# A minibinder against an Aerococcus YARHG domain protein

The binder covered a surface made of helices and loops on its target, a YARHG domain-containing protein from Aerococcus. This surface included a charged loop-to-helix junction, a helix rich in aromatic residues, and a C-terminal tail in which hydrophobic and acidic side chains were interspersed.

Target sequence: MPLAEAIALSDWERFWLKAAFERKAKQFQEEGYPEIRSQDIEAYFTTYAWKKEKPKRIRQKRQAVNALTANDYFDYAYLEASTLSVPKLDDMDISNLL

Starting minibinder, 78 residues: QELLKDVNILAAPLAKSEGVAYLLLFLPDLKNMEVSLEEVEEIAKEALKKYKDYEVKVTPSRHIKYGPFVNVRLEKKQ

Predicted complex (target, then binder):
Amino acid sequence: MPLAEAIALSDWERFWLKAAFERKAKQFQEEGYPEIRSQDIEAYFTTYAWKKEKPKRIRQKRQAVNALTANDYFDYAYLEASTLSVPKLDDMDISNLL
Amino acid sequence: QELLKDVNILAAPLAKSEGVAYLLLFLPDLKNMEVSLEEVEEIAKEALKKYKDYEVKVTPSRHIKYGPFVNVRLEKKQ
Repeated sequence: MPLAEAIALSDWERFWLKAAFERKAKQFQEEGYPEIRSQDIEAYFTTYAWKKEKPKRIRQKRQAVNALTANDYFDYAYLEASTLSVPKLDDMDISNLL
Repeated sequence: QELLKDVNILAAPLAKSEGVAYLLLFLPDLKNMEVSLEEVEEIAKEALKKYKDYEVKVTPSRHIKYGPFVNVRLEKKQ
């Protein structure tokens, strides 16, 4: 059984949402998160927020991207980090993330 | 001075780009402690010191819910 880690966006969806992802990433960068980029915003939606249910209309998808807060993103990021299970400082091994 | 040996670290990967890895490091044990951003940065640099083949940039920050964390950029030296 394949492990589905992300839903697919159609070429049209990705094209139409590109600017929204970029604006949100810039917003987060200005809020003090300089390493978050547009592909991270897209990944949040394709791997997490829309995994079970994607809005049907492109306007609704764009509104969801616009509404994403740093707290929402970090709920996802923290959950991901918790499932990767990094031990104490001396034992940290992030080789599989590089 | 012994802060570093008992600190748990949680790593969240961000999307990679062009031979560069990005991640967030959360420091949950420090959430309720009064630590400076400079101390958070020092902890992260020490944790990443073993990755000597990488150029490492860290940027410490705080999240109101998840506490201190570090933005990390690692670029392989070559």

All structures and binding effects described here came from computational prediction, not from laboratory measurement. Each mutant was built on the best design so far, called the baseline, and compared with it. Swaps always refer to binder residues.

## The aromatic helix and the interface rim

The model suggested that L10F left affinity for the target lower than before. In the binder's first strand, L10 had rested against target Y78 and A81, whereas the mutant could not be placed reliably. A rigid phenyl ring may have been too bulky for a site that accommodated leucine. The swap was dropped.

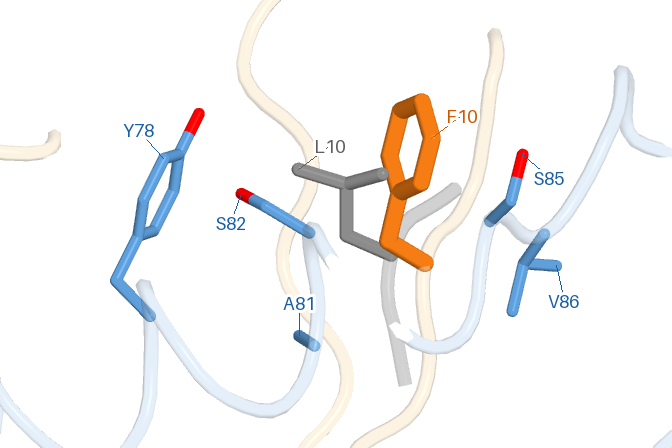
L10F overlaid on the baseline pose near target Y78, A81 and S82, with the old side chain gray, the new one orange and target residues blue. Only one of the repeated predictions is pictured each time, with dashes for its possible hydrogen bonds; some don't hold up in repeat predictions, and the text doesn't count them.

Following L4W, the complex was predicted to be about equally stable. L4, in the binder's first helix, had only grazed target L89, while tryptophan lay against both L89 and D90. Contacts elsewhere were both gained and lost, perhaps cancelling any benefit of the larger surface. The baseline was retained.

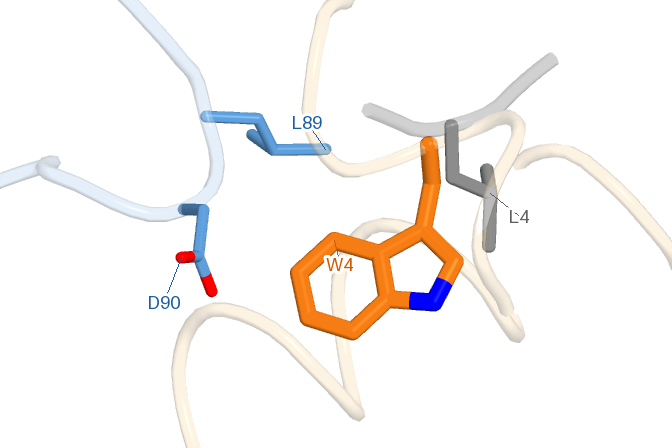
L4W beside target L89 and D90.

The K5H/E46D/K65L mutant, modelled with the target, was seemingly a weaker binder. Binder K5 in the first helix had brushed target K88 and D90, binder E46 in the second helix had no steady partner, and binder loop residue K65 had formed a salt bridge with target D75. No dependable pose emerged. Leucine cannot make that salt bridge, which offered one explanation, but the three effects could not be separated. None of the swaps was kept.

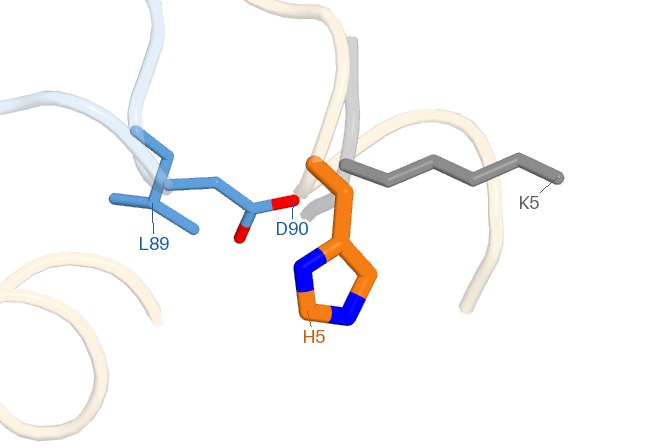
K5H overlaid on the baseline pose near target L89 and D90.

With K57F in place, the binder underperformed the baseline in the prediction. K57, in the binder's third strand, had made no lasting target contact, and the mutant's placement was uncertain, so the contacts did not explain the loss. Lysine stayed.

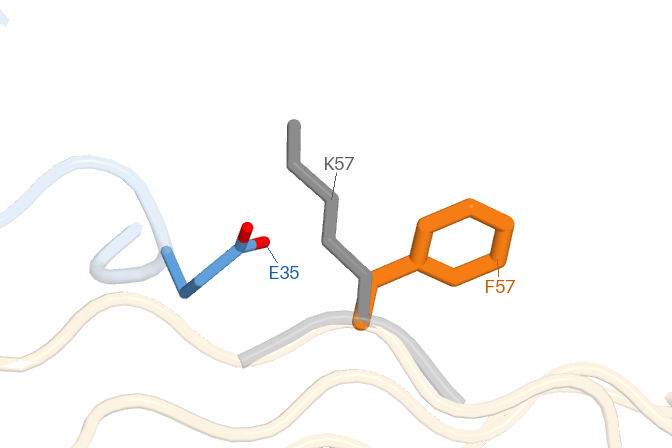
K57F overlaid on the baseline pose near target E35.

In the presence of I43M, predicted binding appeared essentially unaffected. I43, in the binder's second helix, had only just reached target L89. Methionine preserved the hydrophobic character, but the model settled on no reliable arrangement, leaving its contacts unknown. The swap was not adopted.

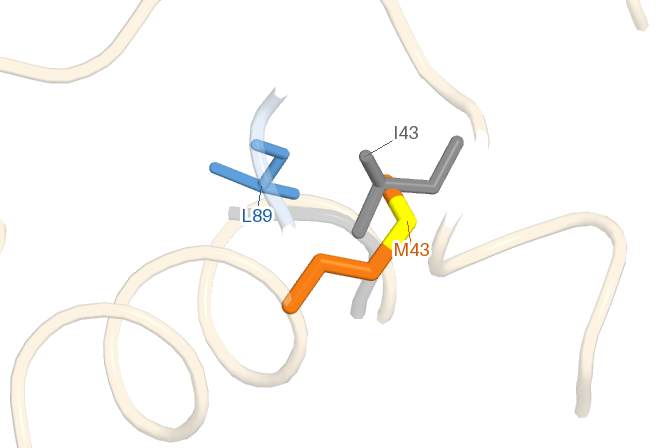
I43M beside target L89.

## The charged junction and the binder's first strand

The model suggested that S17L/N71M raised affinity for the target. Binder loop position 17 skimmed target R37 and Q39 both before and after. In the binder's fourth strand, N71 had lain against target P34 and E35, and methionine kept these neighbours while adding Y33. A flexible, nonpolar side chain suits aromatic and proline rings, though neither swap was tested alone. Among other shifts, binder K57 gained a salt bridge to target E35, which lost its contacts with binder L14 and Y22. This mutant became the baseline.

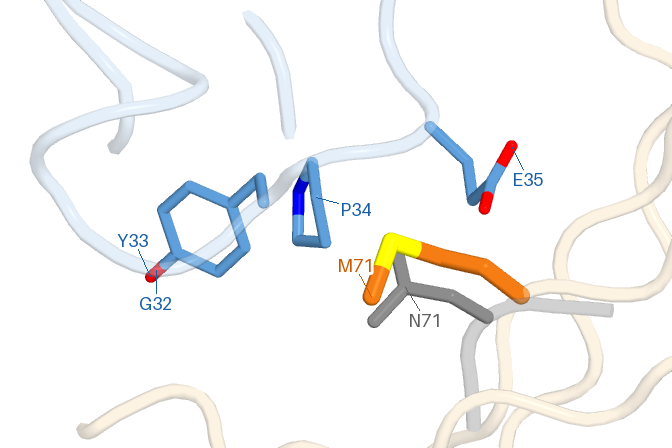
N71M beside target G32, Y33, P34 and E35.

Following A12K, the complex was computed to be more stable. A12, in the binder's first strand, had touched only target A81. Lysine stretched along target Y76, A77 and E80, making a hydrogen bond to Y76 and a salt bridge with E80. Its hydrocarbon stem and charged tip probably both suited this partly acidic helix face, outweighing losses such as the backbone hydrogen bond between binder V7 and target L89. A12K was carried forward.

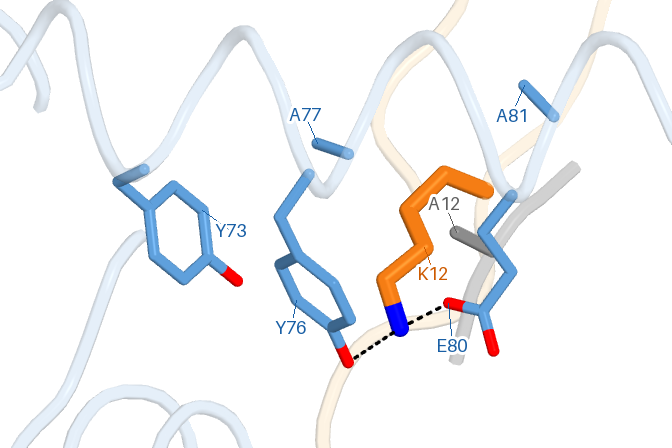
A12K among target Y76, A77, E80 and A81.

The A15M mutant, modelled in complex with the target, seemed a far weaker binder. Binder loop residue A15 had sat against target Q39 while its backbone formed hydrogen bonds with target R37 and D40. The mutant had no trustworthy pose. Backbone bonds require a close approach, which a long side chain may have prevented. The swap was discarded.

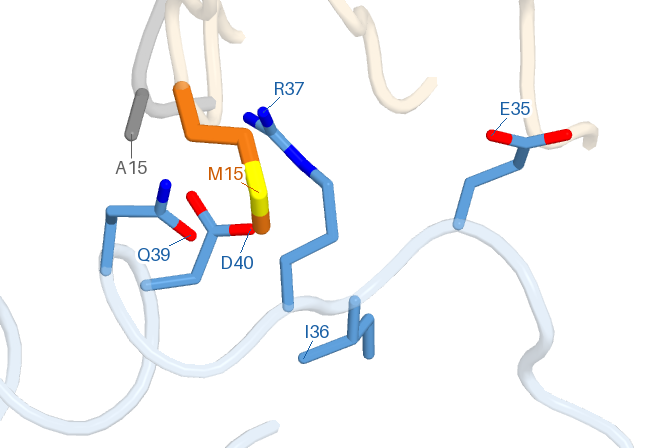
A15M overlaid on the baseline pose near target R37, Q39 and D40.

With L10E/L23I/K57R in place, the binder was predicted to fall far short of the baseline. These positions lay in the binder's first three strands, where L10 had contacted target Y78, A81 and S82, L23 had met target L97, and K57 had paired with target E35. The model could not position the mutant with confidence. Burying a charge at position 10 was a plausible cost, although the two conservative swaps could also have contributed. The baseline stood.

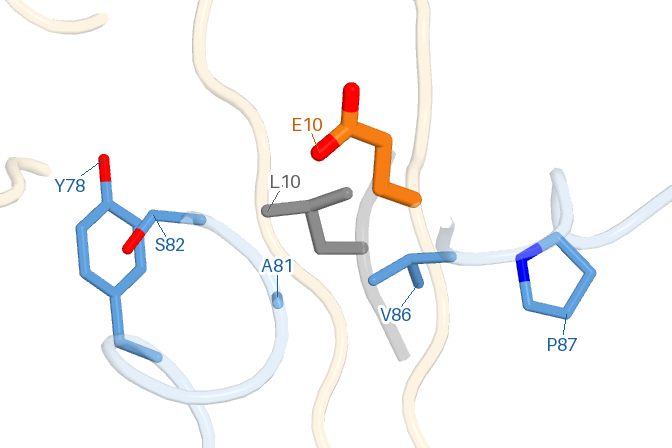
L10E near target Y78, A81 and S82.

In the presence of I9V/A15L, modelled binding appeared greatly diminished. I9, in the binder's first strand, had held target L89 through packing and a backbone hydrogen bond, while binder A15 had fitted against target R37, Q39 and D40. No convincing complex was found. The resemblance to A15M suggested crowding at position 15, but this pair alone could not establish it. The mutant was set aside.

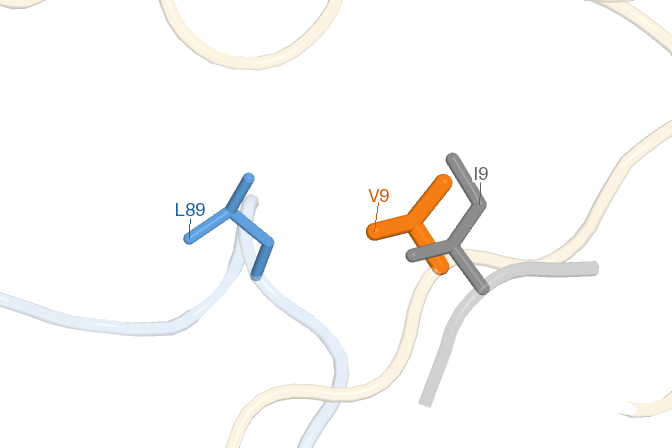
I9V beside target L89.

## The target's tail and the binder's sheet

The model suggested that A11I left affinity higher than before. Both side chains at this position in the binder's first strand touched target M92, and isoleucine probably filled the hydrophobic space more fully. Binder V7 regained its backbone bond to target L89, and binder A21 and L48 picked up tail contacts, while binder K16 and Y54 lost some tail packing. A11I joined the baseline.

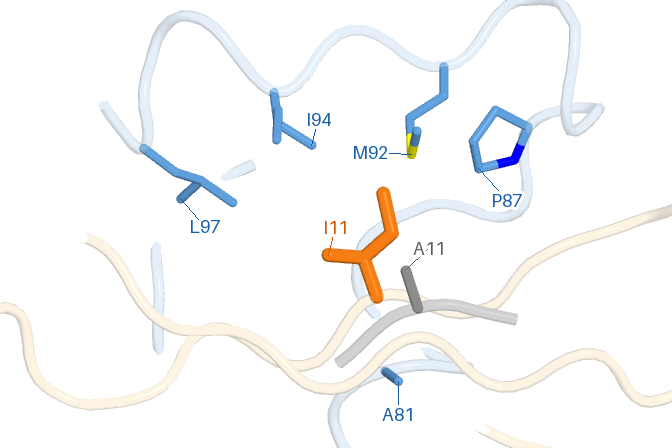
A11I near target P87, M92, I94 and L97.

Following Y22F, the predicted complex was much less stable. Y22, in the binder's second strand, had leaned on target E35 and R37, but phenylalanine made no persistent contact. Binder K12 also let go of target Y76, and binder A15 lost its backbone bond to target R37. Since only a hydroxyl was removed, that polar group may have helped seat the ring among charged neighbours, although no specific hydrogen bond was identified for it. Tyrosine was retained.

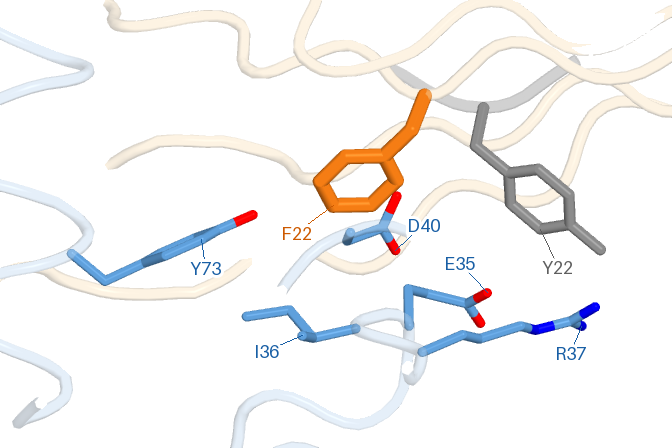
Y22F near target E35, R37, D40 and Y73.

Modelled with the target, the L4Q mutant was seemingly a much weaker binder. L4, in the binder's first helix, now rested on target L89 in the baseline, whereas the mutant lacked a well-defined pose. Given that tryptophan had been tolerated earlier, hydrophobic character probably mattered more here than exact size. L4Q was rejected.

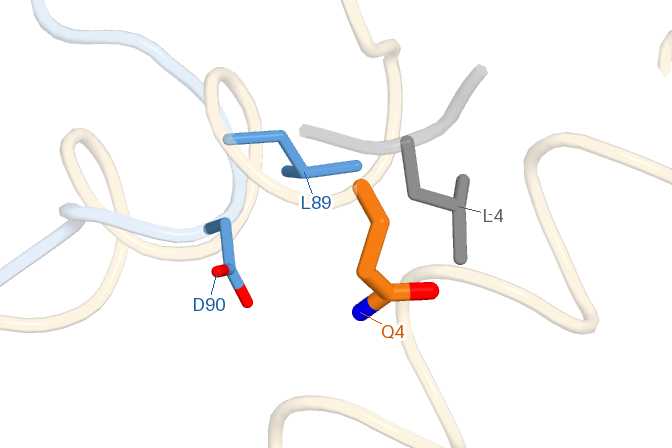
L4Q overlaid on the baseline pose near target L89 and D90.

With I9V alone in place, the binder outperformed the baseline in the model. Like isoleucine, valine in the first strand made a backbone hydrogen bond with target P87 and nestled against P87, L89 and M92. The unchanged contacts did not explain the gain. The result did point to A15L as the likely problem in I9V/A15L, with the caveat that A11I had since been added. I9V was kept.

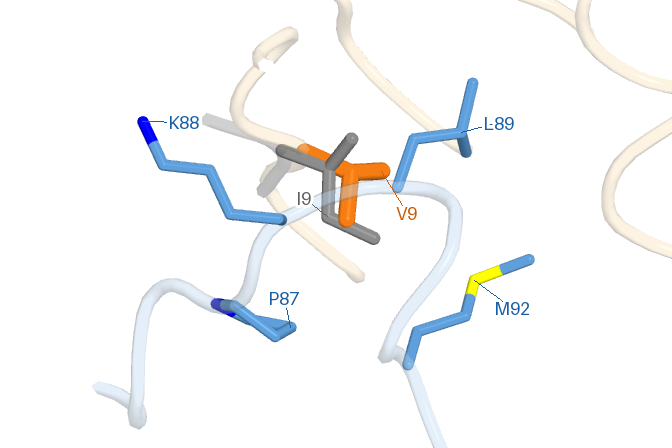
I9V among target P87, K88, L89 and M92.

In the presence of K12M/F26T, computed binding appeared sharply reduced. In the binder's first strand, methionine gave up lysine's hydrogen bond to target Y76 and salt bridge with E80, lying instead against target F74, A77, Y78 and A81. In the second strand, binder F26 had covered target F74, A77 and Y78, while threonine reached only Y78. Binder L14 and A15 also lost contacts at the charged junction. Lost polar bonds, lost aromatic packing or both could have been responsible, and neither swap was retained.

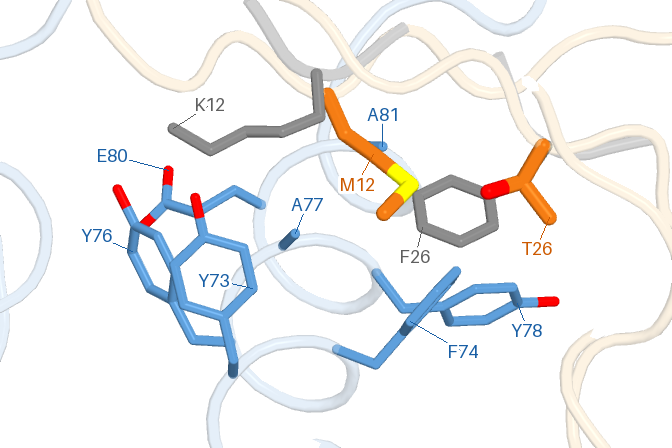
K12M/F26T against target F74, Y76, A77, Y78, E80 and A81.

## The binder's first helix and loops

The model suggested that K5H left affinity far lower than before. K5, in the binder's first helix, had made only glancing contact with target D90, and the mutant could not be reliably positioned. So slight a contact hardly explained the loss, although mostly neutral histidine might have weakened attraction to the acidic tail. This also cautioned against blaming K65L alone for the K5H/E46D/K65L result. The baseline was unchanged.

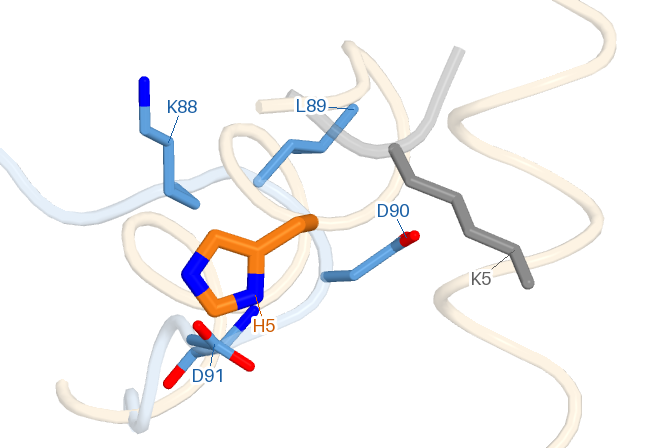
K5H overlaid on the baseline pose near target K88, L89, D90 and D91.

Following V7T/N8E/A15S, the complex was predicted to be more stable. All three swaps lay in binder loops. T7 preserved valine's packing and backbone bond with target L89. N8 had touched target V86 and K88, with a hydrogen bond to K88, whereas E8 bonded to target S85 and met P87 through packing and a backbone bond. S15 kept alanine's contacts and added a hydrogen bond to target D40, as suits a small hydroxyl beside a carboxylate. Binder I43 also gained packing against target L89. No single swap could be credited, and all three were carried forward.

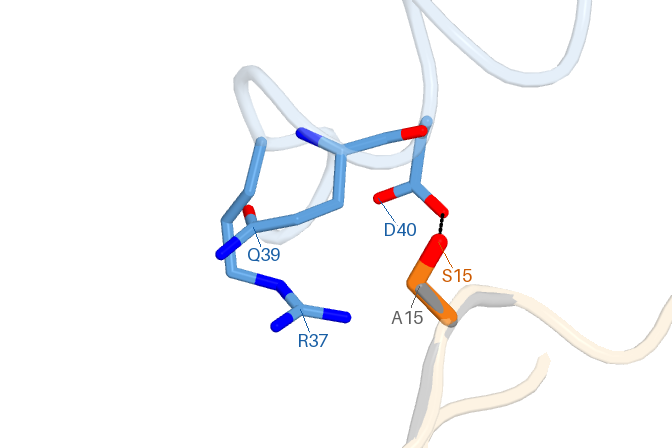
A15S beside target R37, Q39 and D40.

## The interface as a whole

The best design combined V7T/N8E/I9V/A11I/A12K/A15S/S17L/N71M. It was predicted to bind far better than the starting design, and its interface was modelled with confidence.

Final sequence: QELLKDTEVLIKPLSKLEGVAYLLLFLPDLKNMEVSLEEVEEIAKEALKKYKDYEVKVTPSRHIKYGPFVMVRLEKKQ

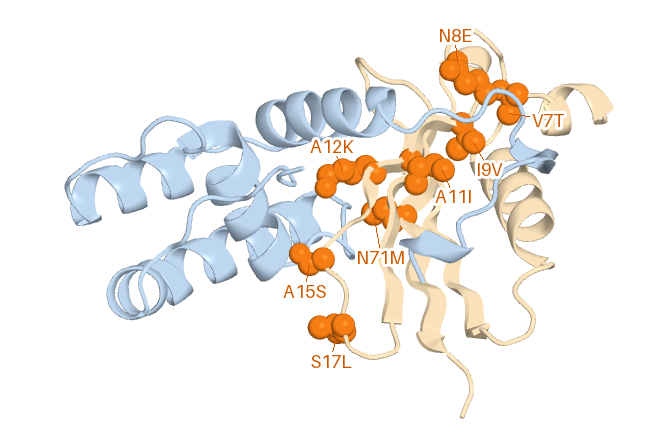
The final complex, with the target pale blue, the binder pale orange and side chains that differ from the start as orange spheres.

Along the target's tail, the predictions favored backbone pairing by the binder segment from 7 to 11, supported by hydrophobic side chains facing target L89 and M92. These were valine at 9, isoleucine at 11, and leucine or tryptophan at 4. On the aromatic helix, they favored binder leucine at 10 against target Y78 and A81, and lysine at 12 reaching target E80, with binder F26 retained over target F74 and Y78. At the charged junction, they favored binder tyrosine at 22 and a small residue, alanine or serine, at 15. Binder methionine at 71 fitted beside target Y33, though it was tested only together with S17L.

The predictions disfavored bulk at binder position 15, phenylalanine at 10, 22 or 57, glutamine at 4 and histidine at 5. On the less direct evidence of combined swaps, they also argued against placing a charge at binder position 10, removing the ring at 26, or giving up the salt bridges to target D75 and E80.